A leucine on a small helix of toxin YoeB, from Candidatus Collierbacteria, lies where the two chains of a designed antibody Fv meet their target. Beside it, the site spreads across several strands to a helix near the N-terminus.

Target: MFTILPIDPEVIDQAKKHNLSKKFQKCCDLIVTNIVHPSLNVELMKPKQLEIYSFRIDRKYRALFLYQDNKQAIEIVAITVHYH

Starting Fv: VH: DVQLQESGPSLVKPSQTLSLTCSVTGDSFTSSYSSWIRKFPGNRLEYMGYVDSDGSTDYNPSLKSRISITRDTSKNQYYLDLNSVTTEDTATYYCANGKKGYWGQGTLVTVSA VL: DIVLTQSPATLSVTPGNSVSLSCRASQSVDVFLHWYQQKSHESPRLLIKYASVLESGIPSRFRGRGRGTRFRLSINSVETEDFGMYFCQQMLDNHFTFGGGTKLEIK

Computed backbone of the complex, before any changes:
Amino acid sequence: MFTILPIDPEVIDQAKKHNLSKKFQKCCDLIVTNIVHPSLNVELMKPKQLEIYSFRIDRKYRALFLYQDNKQAIEIVAITVHYH
Amino acid sequence: DVQLQESGPSLVKPSQTLSLTCSVTGDSFTSSYSSWIRKFPGNRLEYMGYVDSDGSTDYNPSLKSRISITRDTSKNQYYLDLNSVTTEDTATYYCANGKKGYWGQGTLVTVSA
Amino acid sequence: DIVLTQSPATLSVTPGNSVSLSCRASQSVDVFLHWYQQKSHESPRLLIKYASVLESGIPSRFRGRGRGTRFRLSINSVETEDFGMYFCQQMLDNHFTFGGGTKLEIK
């Protein structure tokens, strides 16, 4: 179980800008209880040494996050377009 | 909190190897990457390269033939070797923890005959 | 290499006024751009990460915006402690290049 650190208002605004607020909140609720849930599709981003992770919000958008506090907390830092 | 401290000579002669040590304290968890950055006179910053937790390295292409970054996990230390230095390598050298954005206080290295 | 161009090179401001600093990337870095402050005789200090997220302990008068190739750092109501150098850094590729810096100085 993880704590989500307070989300920067700029990230909330990014979710609003793309009409993702409800989906984003559902993902946040899910990640704190089950980070390995298949719908989240948590990925380690490249370059891997920066230890930046992402979770899926929908088919187009992902949230970028960092682990904090010895992997007991998550800091969400951006909403980005899913890149293949 | 993680603390980083650079150490090494403050004066190096041209054509020699500049060797610096970064000592990391306050967190035995050095599993992320460690990097070296330098600041030239005139305030230009240059990223030099990193070594990650598995020993993998990547270097700035402009330095690739002259640079080596290594680590000793038993001592919580990272090392910079820059070969064949010239006066243009005069700079303040920093080590940094890229994940947390922590920088050491820096050490000025002057390259002079 | 990804080139970051900061403008202006020097910005003179009276405390209490607001300023905006520019960083432009030669190609898209998406949100992988950080802002640092470096005062005289100090190490660089991270201010803004991932274009817009305030680092812990940084005053809320600092604000980052942008995505892709155009980024701005705003300082609302500049304080005397804010004078110094400001750098952007891209974190998209392993070269992690820096901009040339903007000097913020008292008018």

Every structure and outcome here is a computational estimate, and nothing has been measured. Numbering runs sequentially along each chain. Antibody residues carry VH or VL, and all others belong to the target. The starting Fv is our first lead.

## Mutant 1: VL F32I

VL F32, in CDR-L1, rests against I52 and L64. How would binding shift with VL F32I?

Result: It would likely weaken. Isoleucine only grazes L64, so this hydrophobic patch seems to need the ring's reach.

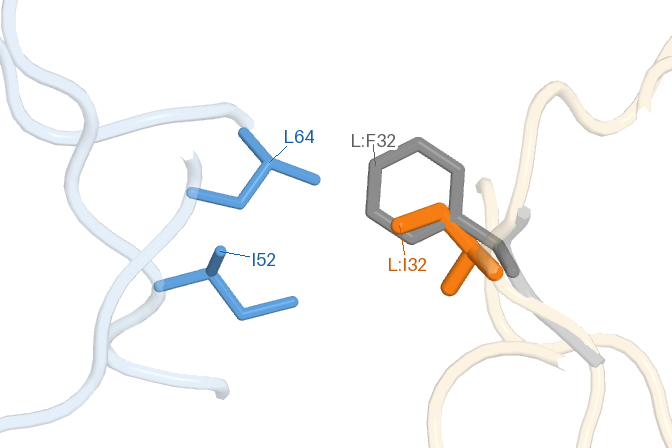
VL F32I near I52 and L64, with the old side chain gray, the new one orange and target residues blue. Each close-up shows one of several predicted models, with close polar atoms joined by dashes; the description keeps to bonds found in a majority of the models.

## Mutant 2: VL D30Y

VL D30, in CDR-L1, hydrogen-bonds to T80. Is the VL D30Y mutant a stronger binder than the current lead?

Result: No, it is predicted to be weaker. The antibody sits differently, with tyrosine against A78, which apparently cannot replace the lost bond.

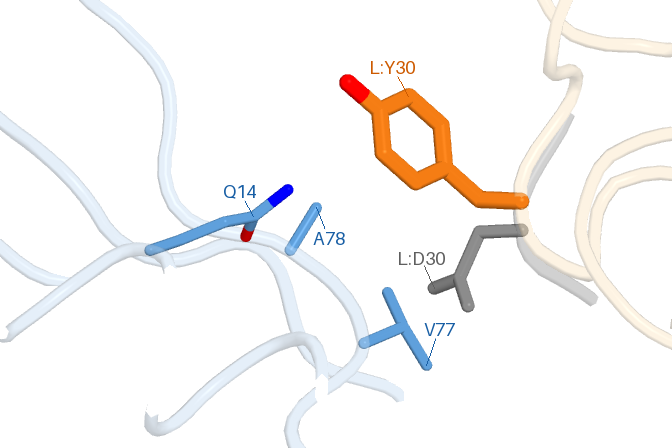
VL D30Y near Q14, V77 and A78, with the old binder laid onto the new pose.

## Mutant 3: VL V31T

Neighboring VL V31 contacts A78. Suppose we introduce VL V31T: what happens to binding?

Result: It would probably weaken sharply, with no reliable pose emerging. Threonine has valine's shape, so the likely trouble is a hydroxyl in a nonpolar contact.

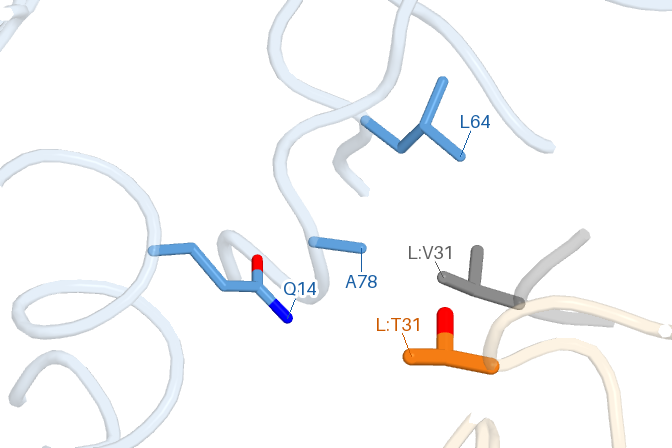
VL V31T near Q14, L64 and A78.

## Mutant 4: VH D54L and VL K49R

VH D54, in CDR-H2, forms a salt bridge with K48, and framework VL K49 forms one with E75. How would binding shift with VH D54L and VL K49R?

Result: It would likely fall steeply, and the docking becomes uncertain. One edit removes a charge and the other reshapes one, but we cannot apportion the blame.

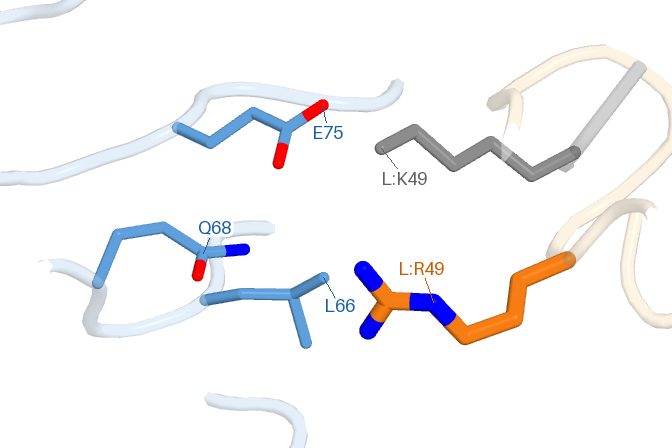
VL K49R near L66, Q68 and E75.

## Mutant 5: VH Y33H

VH Y33, in CDR-H1, lies against Q49 and L50. Does VH Y33H bind more strongly than the current lead?

Result: No, modelled binding is weaker. Histidine merely brushes Q49, and its smaller, more polar ring probably covers this helix poorly.

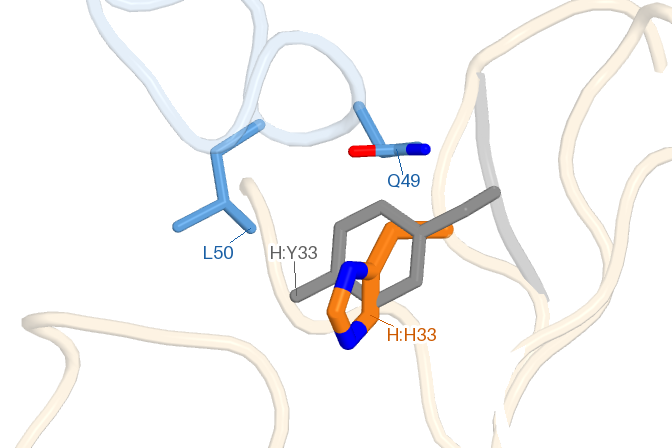
VH Y33H near Q49 and L50.

## Mutant 6: VH Y33P

Suppose that same tyrosine, touching Q49 and L50, takes the edit VH Y33P. What happens?

Result: Binding would probably weaken. Proline keeps Q49 but loses L50, while the VH D54 bridge to K48 and the VL L54 backbone bond to D8 disappear. Both replacements suggest that a large ring suits this position.

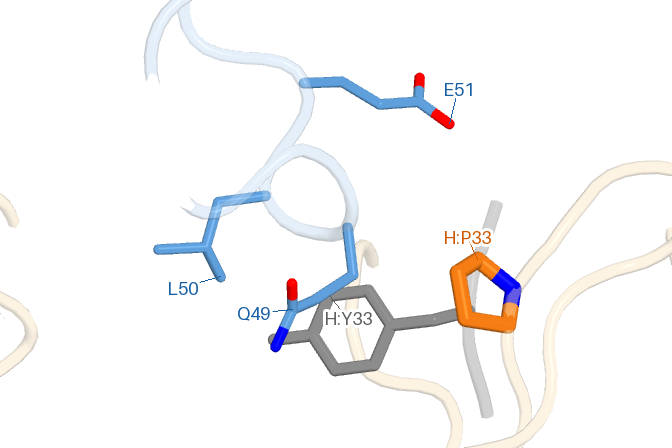
VH Y33P near Q49, L50 and E51.

## Mutant 7: VH D52R and VL L54E

VH D52, in CDR-H2, skims K48 and Q49, while the backbone of VL L54, in CDR-L2, hydrogen-bonds to D8. How would binding shift with VH D52R and VL L54E?

Result: It would likely weaken greatly, leaving no dependable pose. Each edit puts a charge near a like charge, at K48 and D8 respectively, so either could be responsible.

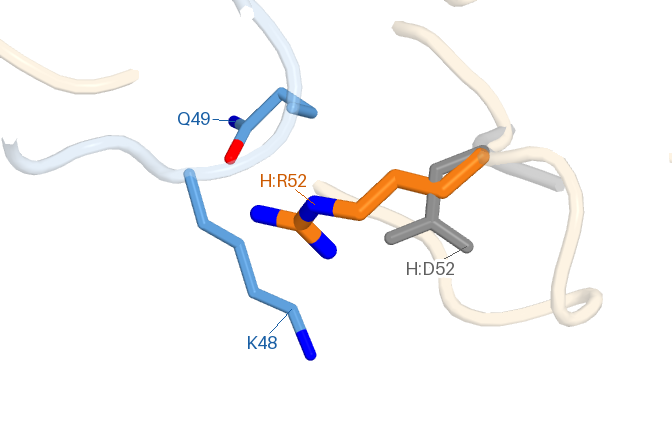
VH D52R near K48 and Q49, with the mutant laid onto the earlier pose.

## Mutant 8: VL V53Y

VL V53, in CDR-L2, touches D8 and V77. Is VL V53Y a stronger binder?

Result: No, it is predicted to be equivalent, and the lead stays. Tyrosine keeps both contacts, adds V11 and hydrogen-bonds to E75, while VH K100 pairs with D69. Losses elsewhere may cancel these gains: VH D54 with K48, VL Y50 with L66, and VL L54 with D8.

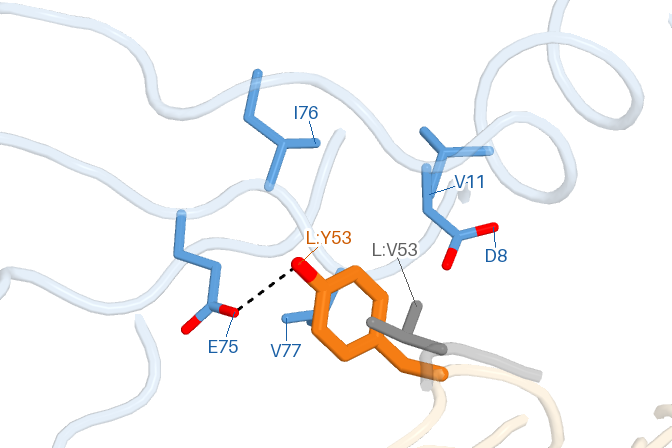
VL V53Y near D8, V11, E75, I76 and V77.

## Mutant 9: VL M91V

VL M91, in CDR-L3, meets L50, our opening leucine. Suppose we introduce VL M91V: what happens?

Result: Binding would likely improve, and this becomes the current lead. Valine still meets L50, VH S32 gains a hydrogen bond to E51, and VL F96 reaches Q49, although VH D54 loses its bridge to K48. The shorter, stiffer side chain may let its neighbors settle closer.

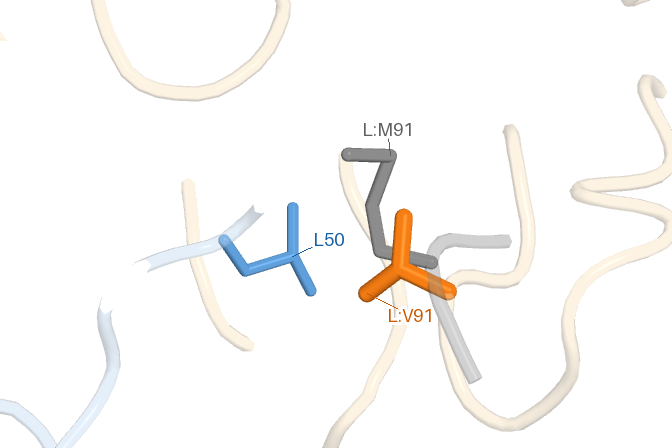
VL M91V beside L50.

## Mutant 10: VH K99G

VH K99, in CDR-H3, lies against E51 and forms a salt bridge with it. How would binding shift with VH K99G?

Result: It would probably strengthen greatly, and the edit is carried forward. Glycine only brushes Q49 and L50, so its contacts do not explain the gain. Perhaps lysine crowded the interface, or cost more to strip of water than its bridge repaid.

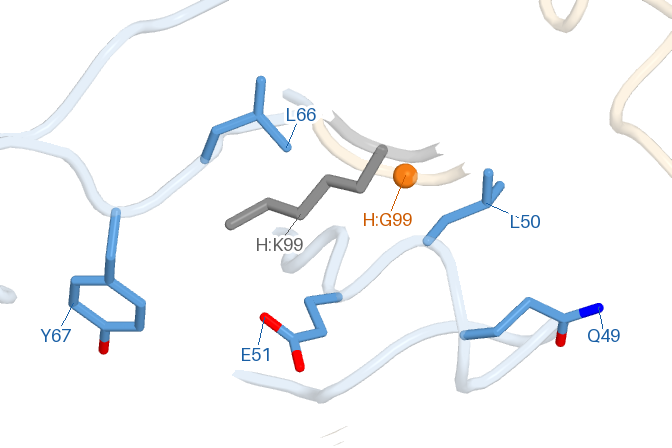
VH K99G near Q49, L50, E51, L66 and Y67.

## Mutant 11: VL L54Y

In the current lead, VL L54 just grazes D8. Is VL L54Y a stronger binder?

Result: No, it is predicted to be far weaker. Tyrosine finds no lasting partner, VL K49 loses L66 and E75, and VL S52 loses E10. The ring may unsettle the surrounding loop.

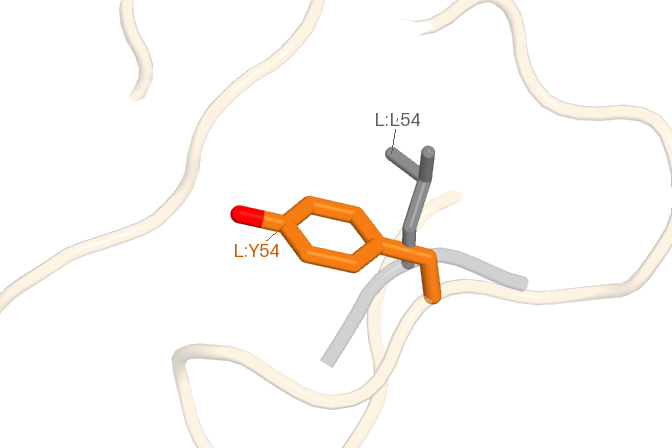
VL L54Y, with the old binder laid onto the new pose and no target residue close enough to draw.

## Mutant 12: VL Y50T and VL S52F

In CDR-L2, VL Y50 covers I52 and V77, and VL S52 touches E10. Suppose we introduce VL Y50T and VL S52F: what happens?

Result: Binding would probably drop sharply, with no trustworthy pose. Uncovering the hydrophobic strands or crowding E10 could each account for it.

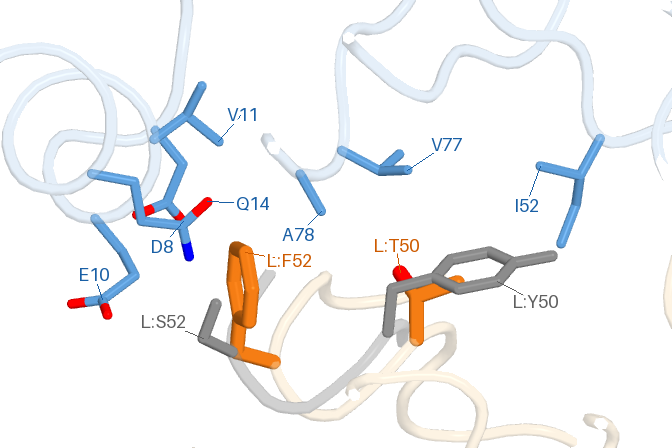
VL Y50T and VL S52F near D8, E10, V11, Q14, I52, V77 and A78.

## Mutant 13: VL S52N

Stay with VL S52 and its contact with E10. How would binding shift with VL S52N?

Result: It would probably not shift, so serine stays. Asparagine also touches E10, suggesting that either small polar residue serves.

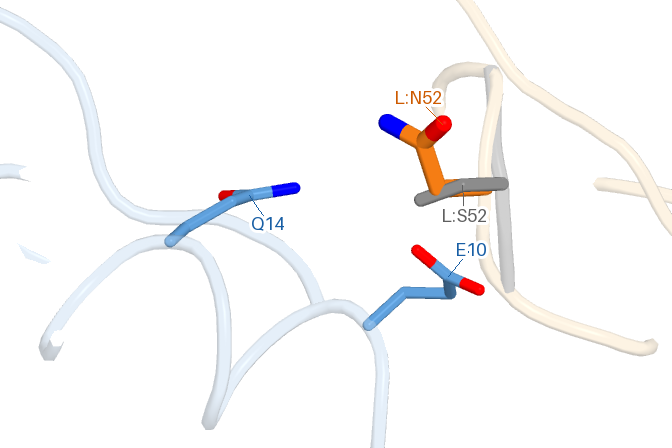
VL S52N near E10 and Q14.

## Mutant 14: VH Y50D and VL D30T

VH Y50, in CDR-H2, leans on Q49, and VL D30 still bonds to T80. Do VH Y50D and VL D30T make a stronger binder?

Result: No, expected binding is far weaker, and the pose is unresolved. The pair removes both a ring and a carboxylate from the interface, and either might matter.

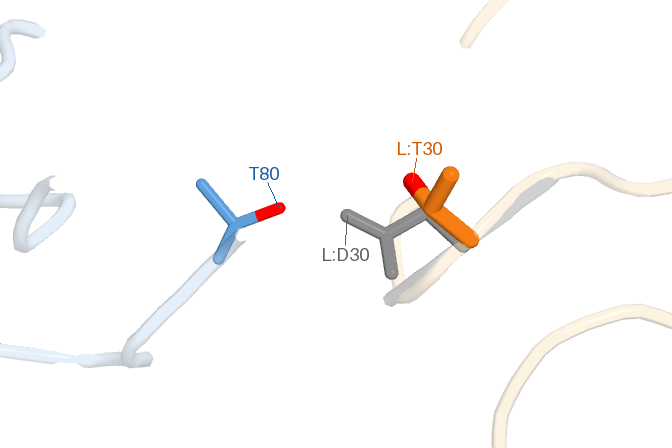
VL D30T near T80, with the mutant laid onto the earlier pose.

## Mutant 15: VL D30T

Suppose only the partner of T80 changes, through VL D30T. What happens?

Result: Binding would probably weaken greatly, again without a reliable pose. This edit suffices for a large loss, so the effect of VH Y50D remains unknown. Since tyrosine also fares worse here, T80 seems to favor a carboxylate over a hydroxyl.

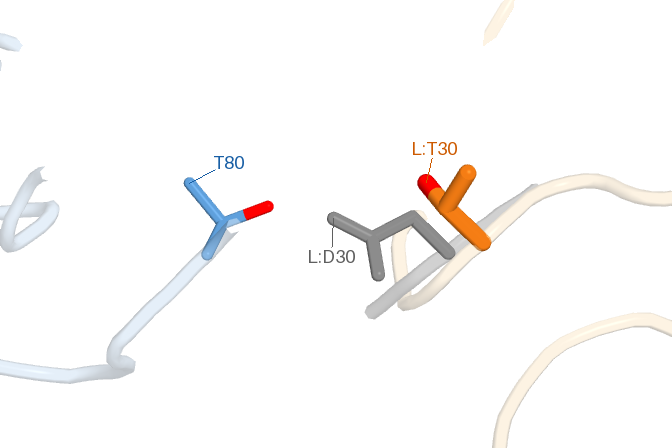
VL D30T alone near T80, with the mutant laid onto the earlier pose.

## Mutant 16: VL F96W

VL F96, in CDR-L3, nestles against P47, Q49 and L50. How would binding shift with VL F96W?

Result: It would likely weaken. Tryptophan retains only Q49, perhaps because its larger ring cannot fit beside P47 and L50.

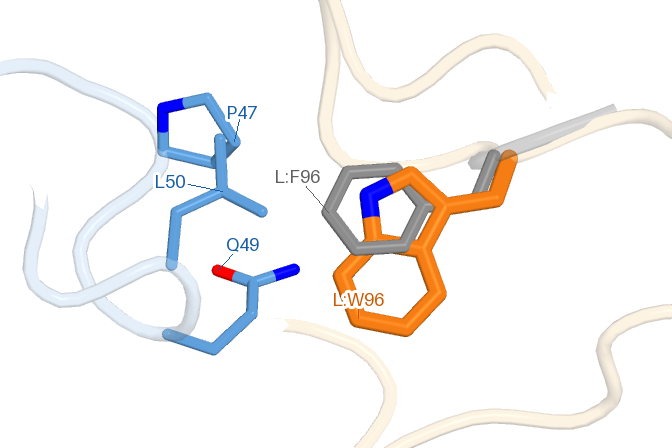
VL F96W near P47, Q49 and L50.

## Mutant 17: VL L54R and VL L92V

VL L54 grazes D8, and VL L92, in CDR-L3, grazes P47. Do VL L54R and VL L92V make a stronger binder?

Result: Yes, predicted binding is stronger, and both edits are kept. Arginine lightly touches D8 and E75, valine still skims P47, and VH Y47 and VL N94 gain hydrogen bonds to Q49. Positive charge may suit those acidic neighbors, or valine may reposition CDR-L3, but neither edit is tested alone.

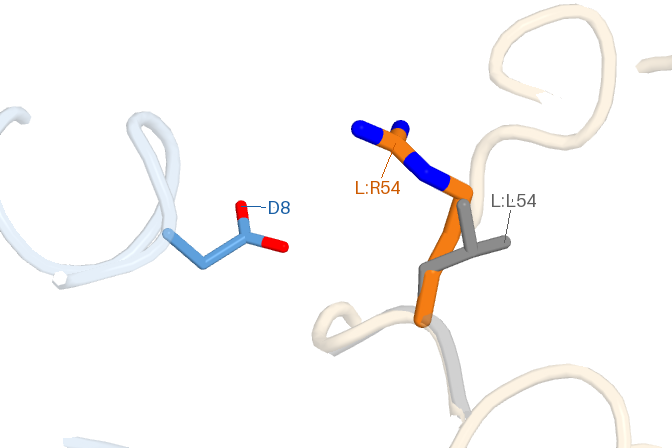
VL L54R beside D8.

## What the target wants

The best design carries VH K99G, VL L54R, VL M91V and VL L92V. Its modelled interface is confident, and its predicted binding is far better than at the start.

Final Fv: VH: DVQLQESGPSLVKPSQTLSLTCSVTGDSFTSSYSSWIRKFPGNRLEYMGYVDSDGSTDYNPSLKSRISITRDTSKNQYYLDLNSVTTEDTATYYCANGGKGYWGQGTLVTVSA VL: DIVLTQSPATLSVTPGNSVSLSCRASQSVDVFLHWYQQKSHESPRLLIKYASVRESGIPSRFRGRGRGTRFRLSINSVETEDFGMYFCQQVVDNHFTFGGGTKLEIK

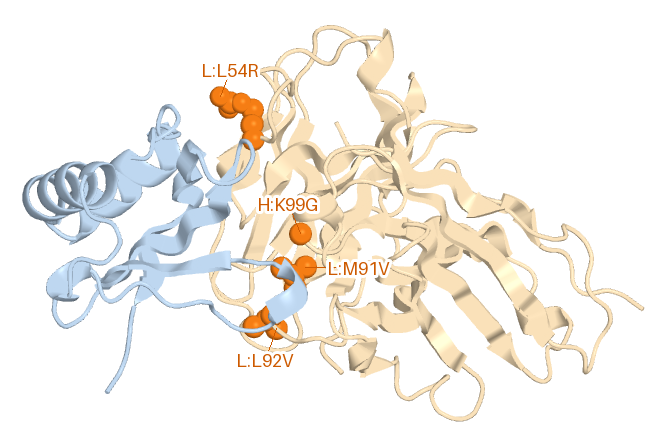
The final complex, with the target pale blue, the binder pale orange and side chains that differ from the start as orange spheres.

Around the helix bearing Q49 and L50, the predictions favor tyrosine at VH 33, phenylalanine at VL 96, compact valine at VL 91 and glycine at VH 99. VH Y47 and VL N94 offer hydrogen bonds to Q49, and VH Y50 rests against it.

Across the strands, they favor hydrophobic cover: VL F32 over L64 and nearby L50, VL V31 over A78, and probably VL Y50 over I52 and V77. The polar anchor with the clearest support is VL D30 at T80. The model also keeps VL K49 paired with E75, VL R63 with E10, and VL R67 with Q14 and the I79 backbone. VL 52 accepts serine or asparagine, and VL 53 valine or tyrosine.

The predictions discourage shrinking the rings at VH 33 and VL 32, enlarging the one at VL 96, and placing threonine at VL 30 or 31 or tyrosine at VL 30 or 54. Nor do they reward every salt bridge, since the design improves while giving up those to K48 and E51.